The target is an HTH luxR-type domain-containing protein from Odoribacteraceae, possibly a single domain of it.

Target sequence: MNDSEKNRNQEICNLLRSGNQKGMELLFDAYYKPLVVWADTFLRDVNMAEDVVQDFFFSIWNNKVYLNFFPSTLASFLYVSVRNRCLNRMDKQDVFHHAVDLDHVDLAFEEYNENHDAIVSKVLDEIALLPERSRDVVNGVFVEGLKYREVAERYGISVSTVKTLLGLSVKKLRERMNEELFAGFLLFFCTRK

Starting minibinder: SEEERLRRRLNRAMKERFRRYRDQGNPRFADPENFGFLKKLMEPLFRRIARQAEENGGLSEEERFDLAMALFDKLLRRLAR

Predicted starting complex, target first:
């Protein structure tokens, strides 16, 4: 994240904490289009991507999710939250095509919502408390979605070192997090792909 | 332009519907800046409705207006909850 983005995110968070609605307008102006492009990579349907992103912005605004925002984690929160909403919507599509188990269908129909946003925010806060090298690797892989090789190149370390740091970091997160929070880390940050 | 006139008509209608909730005493509608944000959320939808209407055989101005207002009414009902 460059200095211009950092300054913008600081201004957005400052406005939102002071109750100034211009914070939501700046957030929307900065992130609507990039988030739609991001959502479209999952959904392959621009109209559906716009629906997901609009619903997301309404939910943040209406349920005051922005009170949990910090400048350093804002972008990560937005991209992870939209990804999770997209994945949840794709899972509902899969369930309709394979509708054979009522218990499984019921679980698949659970909506991603603002309670899940709170879990995502808490997980990001725990990741931020990791030692710097562990934090960098975890953010690269699980938040930004980079491949191990890409993280290795960014930080000038081997792929083997990336794997080792990830393993140690996941152990540390498991020790620091309660069962619900660690399950949220696995569910919302650790993609099956 | 025709789109500009439709947009002005939509803006007026949206403002009037927001005001009706406010006049009924709903506190979510007391702050006029909330209308500003709802209007901002609608901007990409207006552009999408215009594109889809043209691709689908040119929906009339009234059909585009009704579709946009139906979507805005959904936002209003969510805010009112």
């Amino acid at each position: 994240m460059n200095d211009s983005e950092k300054n913008r995110n600081q201004e957005i968070c400052n406005l939102l904490r002071s109750g100034n609605q211009k914070g939501m307008e700046l957030l929307f102006d900065a992130y609507y289009k990039p988030l739609v492009v991001w959502a479209d990579t999952f959904l392959r349907d621009v109209n559906m991507a716009e629906d997901v992103v609009q619903d997301f912005f309404f939910s943040i605004w209406n349920n005051k999710v922005y009170l949990n925002f910090f400048p350093s984690t804002l972008a990560s929160f937005l991209y992870v939250s939209v990804r999770n909403r997209c994945l949840n919507r794709m899972d509902k599509q899969d369930v309709f095509h394979h509708a054979v188990d009522l218990d499984h269908v019921d679980l698949a129909f659970e909506e991603y919502n603002e309670n899940h946003d709170a879990i995502v925010s808490k997980v990001l806060d725990e990741i931020a408390l990791l030692p710097e090298r562990s934090r960098d690797v975890v953010n690269g892989v699980f938040v930004e979605g980079l491949k191990y090789r890409e993280v290795a190149e960014r930080y000038g370390i081997s792929v083997s070192t990336v794997k080792t740091l990830l393993g140690l970091s996941v152990k540390k997160l498991r020790e620091r997090m309660n069962e619900e929070l660690f399950a949220g880390f696995l569910l919302f940050f650790c993609t099956r792909k | 332009s025709e789109e500009e006139r439709l947009r002005r008509r939509l803006n007026r209608a949206m403002k009037e519907r927001f005001r009706r909730y406010r006049d009924q005493g709903n506190p979510r509608f007391a702050d006029p800046e909330n209308f500003g944000f709802l209007k901002k959320l609608m901007e990409p939808l207006f552009r999408r409705i215009a594109r889809q209407a043209e691709e689908n055989g040119g929906l009339s101005e009234e059909e585009r207006f009704d579709l946009a207002m139906a979507l805005f009414d959904k936002l209003l009902r969510r805010l009112a909850r």

Every structure and outcome here is computed, and none comes from a laboratory measurement.

## Glu33, Phe37 and Arg48

Do E33Q, F37W and R48Q together compromise predicted binding?

Yes, severely. In the starting design, which serves as the template, these residues lie on the binder's second helix. Glu33 rests against the target's Gln21, Phe37 against Met24 and Trp61, and Arg48 forms salt bridges with Glu50 and Asp51. Glutamine cannot supply Arg48's charge, but the mutant has no reliable bound position, and no single substitution can be blamed.

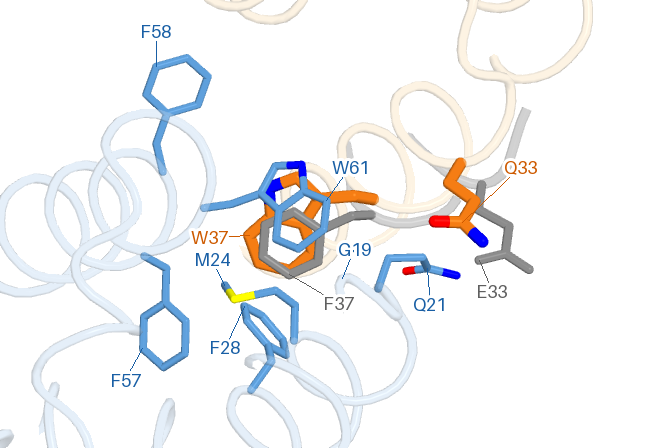
F37W and E33Q near the target's Gln21, Met24 and Trp61, with old side chains gray, new ones orange and target residues blue. Here and below, any dashes link polar atoms that lie close in one sampled model; the text goes by what most predictions agree on, which may be fewer bonds.

## Pro44, Gln52 and Leu79

Would a mutant carrying P44W, Q52L and L79T be preferred over the template?

No, the template is predicted to bind far better. Its Pro44 sits against the target's Phe28 and Tyr32, Gln52 grazes Asn47, and Leu79, on the third helix, meets Trp61. Tryptophan may crowd the proline's site, and threonine offers less nonpolar surface than leucine, but the mutant's placement is too uncertain to tell.

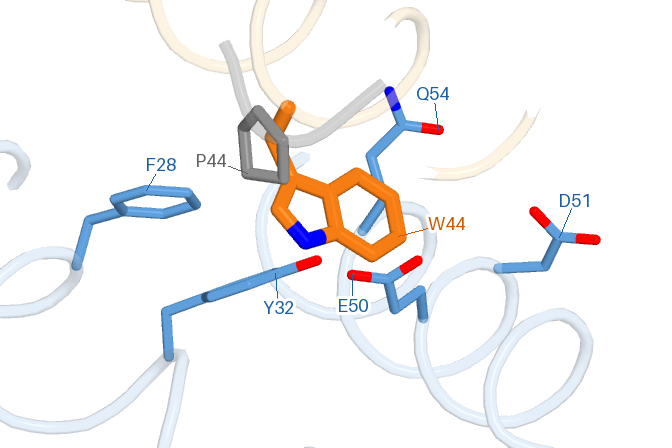
P44W, overlaid on the template's pose, near the target's Phe28 and Tyr32.

## Arg28, Phe37 and Leu79

Is binding preserved with R28S, F37Y and L79A?

No, predicted binding falls sharply, and no dependable complex emerges. In the template, the loop residue Arg28 hydrogen-bonds to the target's Asn62, while Phe37 and Leu79 both touch Trp61. Adding a hydroxyl to one of those nonpolar partners and truncating the other may weaken that patch.

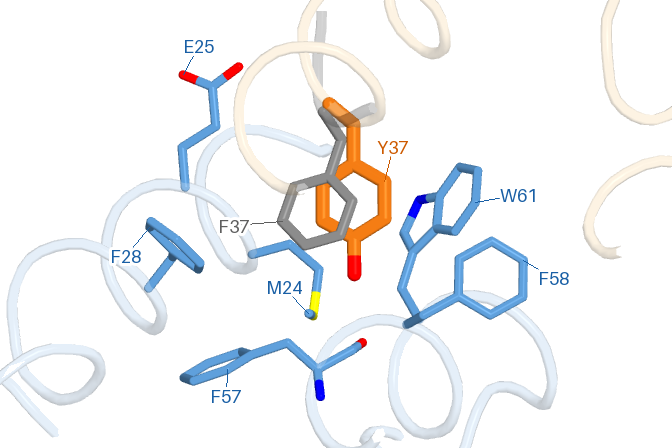
F37Y, overlaid on the template's pose, near the target's Met24, Phe57 and Trp61.

## Met42, Arg48 and Arg78

Would M42L, R48K and R78V count as affinity-maturing?

No, they greatly erode predicted affinity. The binder's Met42 only brushes the target's Gln54, but Arg48 pairs with Glu50 and Asp51, and Arg78 pairs with Asp55 while leaning on Phe58. Lysine retains charge with fewer hydrogen-bond donors, and valine has no charge. Without a credible pose, their separate costs are unknown.

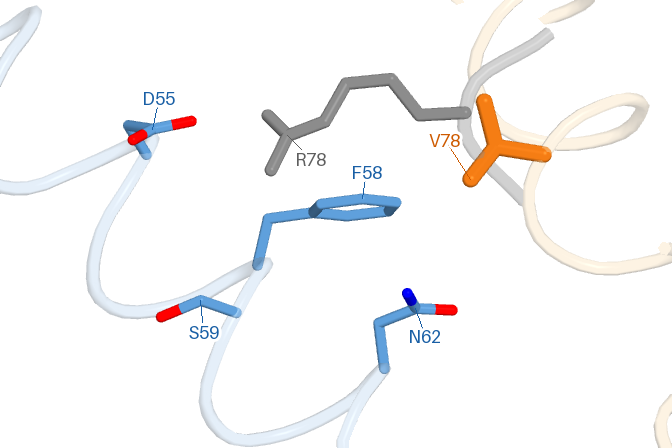
R78V beside the target's Asp55, Phe58 and Asn62.

## Glu33 and Arg51

Do E33Q and R51L compromise binding?

Yes, predicted binding is weaker. The binder's Gln33 still rests on the target's Gln21, while Leu51 gives up arginine's marginal contact with Glu50. Losing a positive charge near that acid might matter, though such small contact changes explain little.

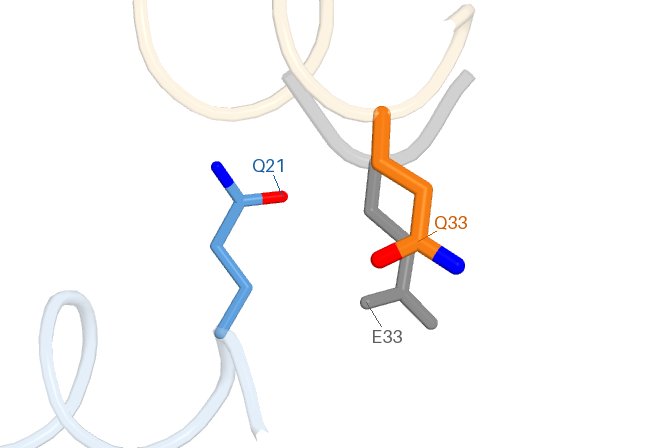
E33Q next to the target's Gln21.

## Arg28

Would the R28K mutant be preferred for engaging the target?

Yes, it is predicted to bind better. Arginine in this binder loop hydrogen-bonds to the target's Asn62, whereas lysine hardly reaches it. That bond appears dispensable, but the contacts do not explain the gain. R28K is carried into the template.

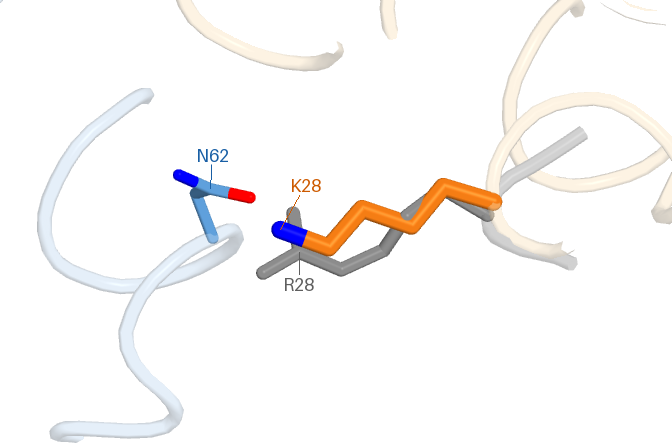
R28K beside the target's Asn62.

## Phe37

Is binding preserved in the F37K mutant?

No, it is expected to drop steeply, and the binder finds no convincing placement. Its Phe37 normally lies against the target's Met24 and Trp61. Lysine removes the ring and brings a charge to these nonpolar neighbors, suggesting that the site needs a hydrophobic face.

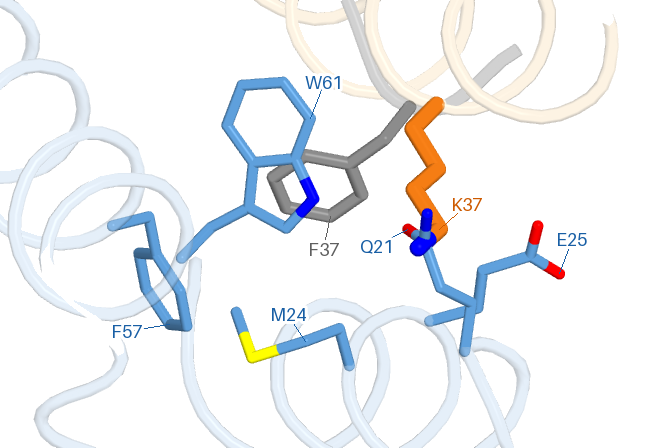
F37K, overlaid on the template's pose, near the target's Met24, Phe57 and Trp61.

## Asn34

Would N34S be an affinity-maturing change?

No, predicted affinity suffers badly. The binder's Asn34 hydrogen-bonds to the target's Gln21 and touches Trp61. Serine keeps the Trp61 contact but loses the bond, probably because it is shorter. A new contact between the binder's Leu45 and the target's Gln54 does not compensate.

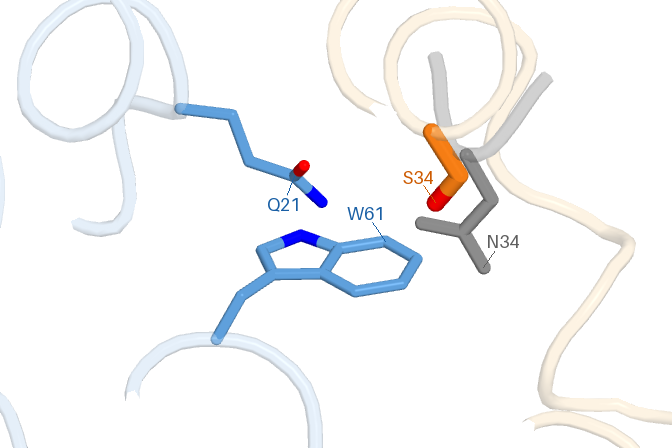
N34S with the target's Gln21 and Trp61.

## Pro44

Does P44L compromise binding?

Yes, the predicted loss is large, and the bound arrangement becomes uncertain. The binder's Pro44 fits against the rings of the target's Phe28 and Tyr32. Leucine is also nonpolar, so the site probably depends on proline's compact shape or its influence on the helix.

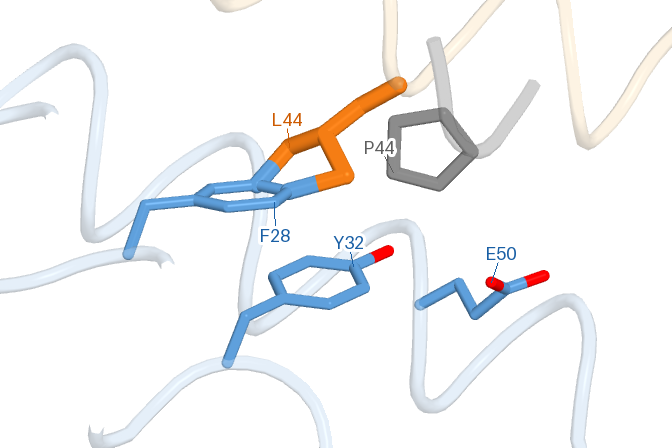
P44L near the target's Phe28, Tyr32 and Glu50.

## Phe37, Leu71 and Leu75

Would a mutant with F37W, L71R and L75Y be preferred over the template?

Yes, it binds better in the prediction. The binder's Trp37 keeps the target's Met24 and Trp61 and also reaches Phe28 and Phe57. On the third helix, Leu71 had no steady partner, but Arg71 forms a salt bridge with Asp51 and a hydrogen bond with Gln54. Tyr75 retains leucine's contact with Phe58 and adds hydrogen bonds to Gln54 and Asp55.

Nearby, the binder's Lys74 pairs with the target's Asp55, Arg78 bonds to Ser59, and Leu41 gains a backbone hydrogen bond with Gln54. Broader aromatic coverage and new polar partners plausibly both help, though none can be credited alone. All three substitutions join the template. F37W also appeared in the first mutant, so its presence there did not make it harmful in every setting.

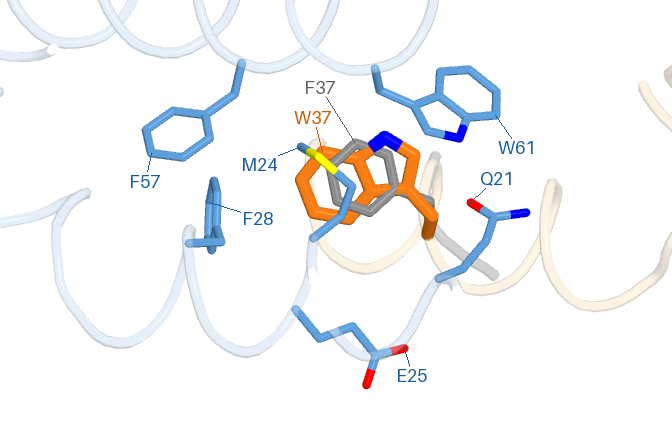
F37W among the target's Met24, Phe28, Phe57 and Trp61.

## Asn34 and Arg48

Is binding preserved with N34F and R48H?

No, it is predicted to be much reduced. The binder's Phe34 touches the target's Gln21 and Trp61 but cannot make asparagine's hydrogen bond. His48, shorter than arginine and usually neutral, bonds to Asn47 but loses the salt bridges with Glu50 and Asp51. The binder's Leu38 and Leu79 also come away from Trp61, so either substitution could be costly.

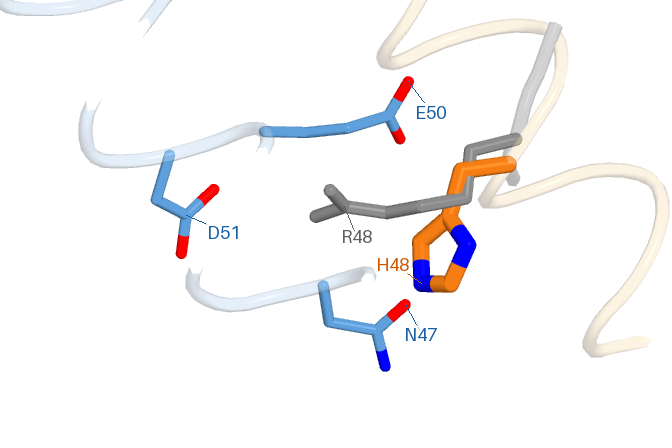
R48H facing the target's Asn47, Glu50 and Asp51.

## Asp31, Pro44 and Arg48

Would D31E, P44E and R48A mature affinity?

No, computed affinity declines heavily. In the binder's loop, Glu31 loses aspartate's faint contact with the target's Gln21. Glu44 still meets Phe28 and Tyr32, while Ala48 merely touches Glu50, without arginine's salt bridges. Adding an acid and removing a base near an acidic patch is probably unfavorable. The binder's Asn34 also leaves Gln21 and Trp61, and Leu38 leaves Trp61, despite gains from Leu45 to Gln54 and Arg78 to Glu110.

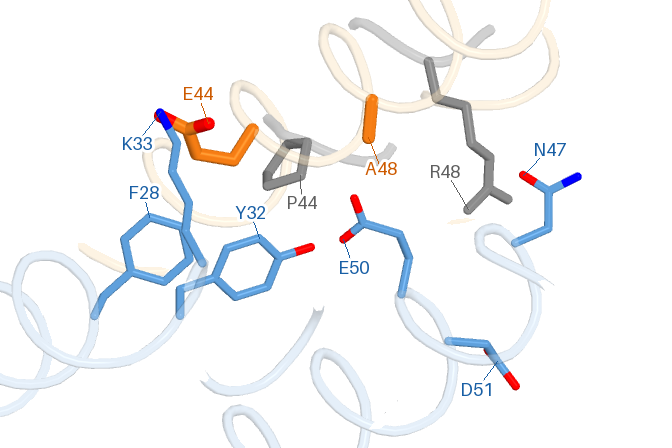
P44E and R48A near the target's Phe28, Tyr32, Glu50 and Asp51.

## Leu41 and Arg78

Do L41I and R78K compromise binding?

No, predicted binding is essentially intact. The binder's Ile41 packs less against the target's Gln54 but keeps Phe28, Phe58 and the backbone hydrogen bond. Lys78 stays on Phe58 and trades the bond to Ser59 for a salt bridge with Glu110. Both substitutions conserve side-chain character, which may explain the tolerance. The template is unchanged.

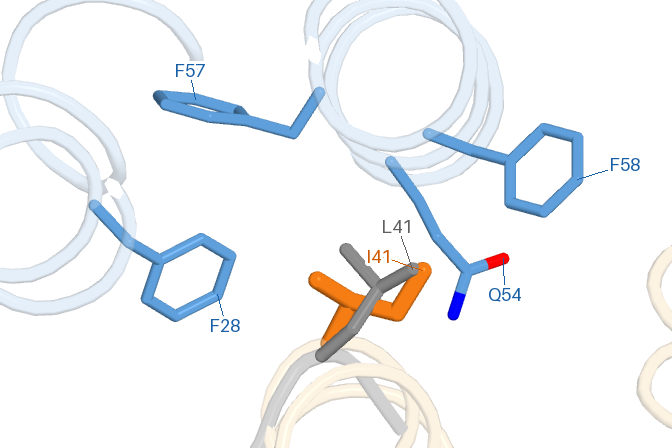
L41I among the target's Phe28, Gln54 and Phe58.

## Arg78 and Leu79

Would the mutant with R78E and L79W be preferred for engaging the target?

Yes, its modelled binding is stronger. Near the end of the binder's third helix, Trp79 spans the target's Phe58 and Trp61, where leucine reached only Trp61. Glu78 still touches Phe58, but loses the Ser59 bond and sits near the like-charged Glu110. The salt bridge from the binder's Lys74 to Asp55 also disappears. Added aromatic packing may outweigh these losses, although neither substitution is tested alone. Both enter the template.

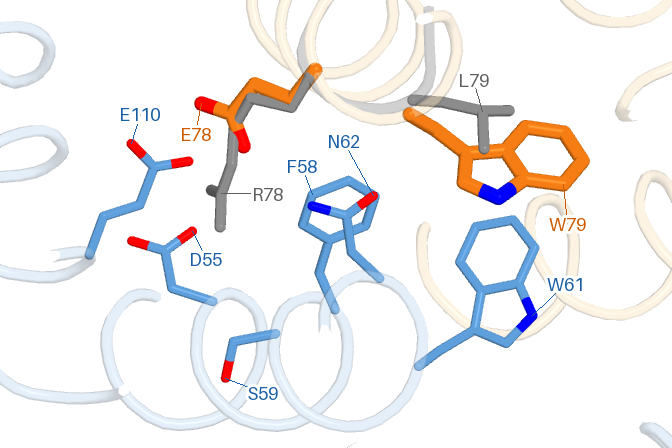
R78E and L79W near the target's Phe58, Trp61 and Glu110.

## Leu41 and Met42

Is binding preserved with L41K and M42I?

No, predicted binding is far weaker, with no trustworthy pose. The binder's Leu41 nestles against the target's Phe28, Gln54 and Phe58, while Met42 is peripheral. Burying a charge between aromatic rings is the likelier problem, consistent with the earlier tolerance of isoleucine at 41, but M42I could contribute.

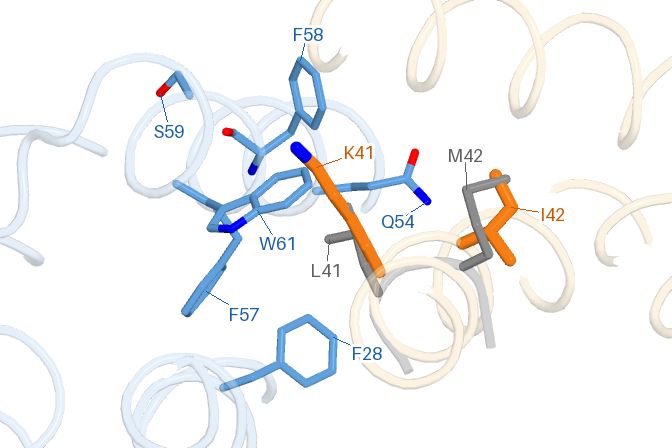
L41K and M42I, overlaid on the template's pose, near the target's Phe28, Gln54 and Phe58.

## Arg48, Tyr75 and Glu78

Would R48P, Y75F and E78M be affinity-maturing?

No, expected affinity drops greatly, and the complex is poorly defined. Proline removes the binder's charge facing the target's Glu50 and Asp51 and may distort the helix. Phe75 lacks the hydroxyl for bonding to Gln54 and Asp55. Met78 would remove the possible repulsion with Glu110, but any benefit is hidden in this combination.

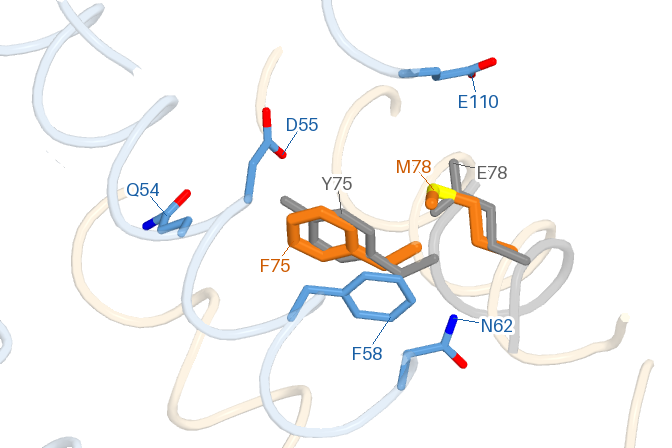
Y75F and E78M near the target's Gln54, Asp55, Phe58 and Glu110.

## Lys40

Does K40F compromise binding?

Yes, by a wide predicted margin. The binder's Lys40 lies along the target's Glu25 and Phe28 and forms a salt bridge with Asp29. Phenylalanine keeps the packing but loses the bridge, suggesting that charge matters beside these acids. Elsewhere, the binder's Tyr75 loses its bond to Gln54, while Lys74 regains Asp55.

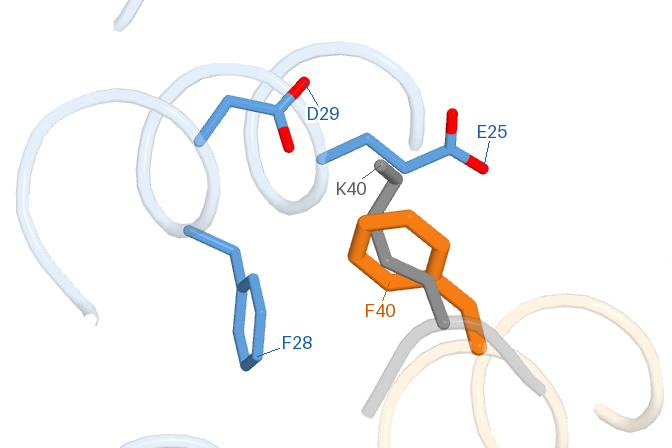
K40F beside the target's Glu25, Phe28 and Asp29.

## Tyr75

Would the Y75R mutant be preferred over the template?

No, the template binds far better in the prediction. The binder's Arg75 touches the target's Phe58 and forms a salt bridge with Asp55, but loses tyrosine's packing and hydrogen bond with Gln54. The binder's Leu38 also leaves Trp61, though Asn34 gains a backbone bond with Gln21. A rigid ring tipped with a hydroxyl seems to suit this mixed surface better than a flexible charge.

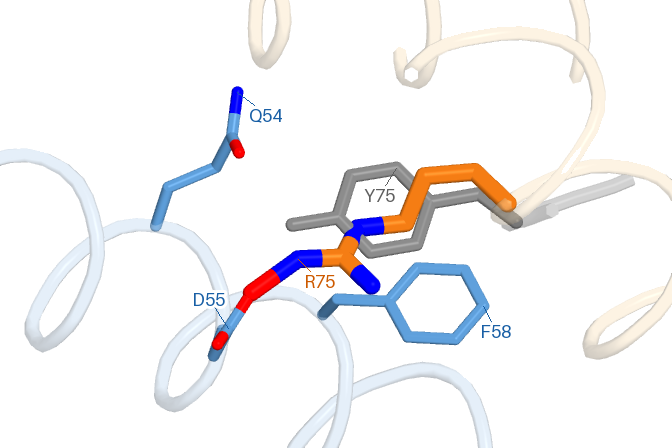
Y75R against the target's Gln54, Asp55 and Phe58.

## What the target favors

The best design overall carries R28K, F37W, L71R, L75Y, R78E and L79W. It has a confidently modelled interface and is predicted to bind far better than the starting design.

Final minibinder: SEEERLRRRLNRAMKERFRRYRDQGNPKFADPENFGWLKKLMEPLFRRIARQAEENGGLSEEERFDLAMARFDKYLREWAR

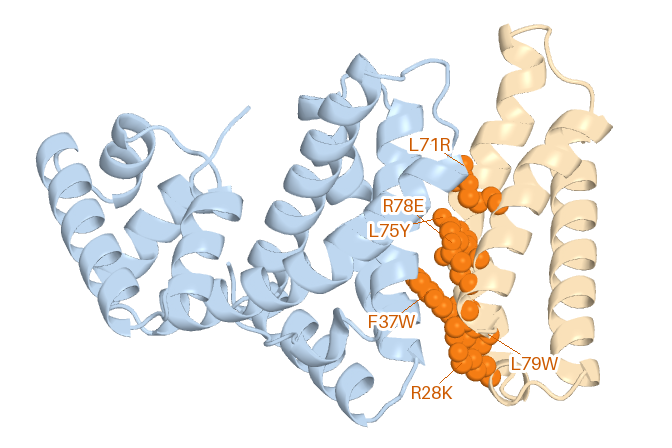
The final complex, with the target pale blue, the binder pale orange and side chains that differ from the start as orange spheres.

The predictions favor broad nonpolar coverage of the target's Met24, Phe28, Phe57, Phe58 and Trp61. The binder provides it with tryptophans at 37 and 79 and aliphatic residues at 38 and 41. Compact Pro44 suits the target's Phe28 and Tyr32, and Tyr75 links Phe58 with polar Gln54 and Asp55.

Around that core, they favor positive binder residues facing target acids: Lys40 for Asp29, Arg48 for Glu50 and Asp51, and Arg71 for Asp51. Every mutant that replaces Arg48 fares much worse, though always alongside other substitutions. Near the target's Gln21 and Trp61, the binder's Glu33 and Asn34 are worth keeping, with Glu33 supplying the hydrogen bonds to Gln21 in the final model. Position 78 appears more permissive, and position 28 needs no bond to the target's Asn62.

The predictions argue against lysine at binder position 37 and probably 41, serine at 34, phenylalanine at 40, leucine at 44 and arginine at 75. Charge is favored opposite the target's acids, and well-fitted nonpolar side chains against its aromatic rings.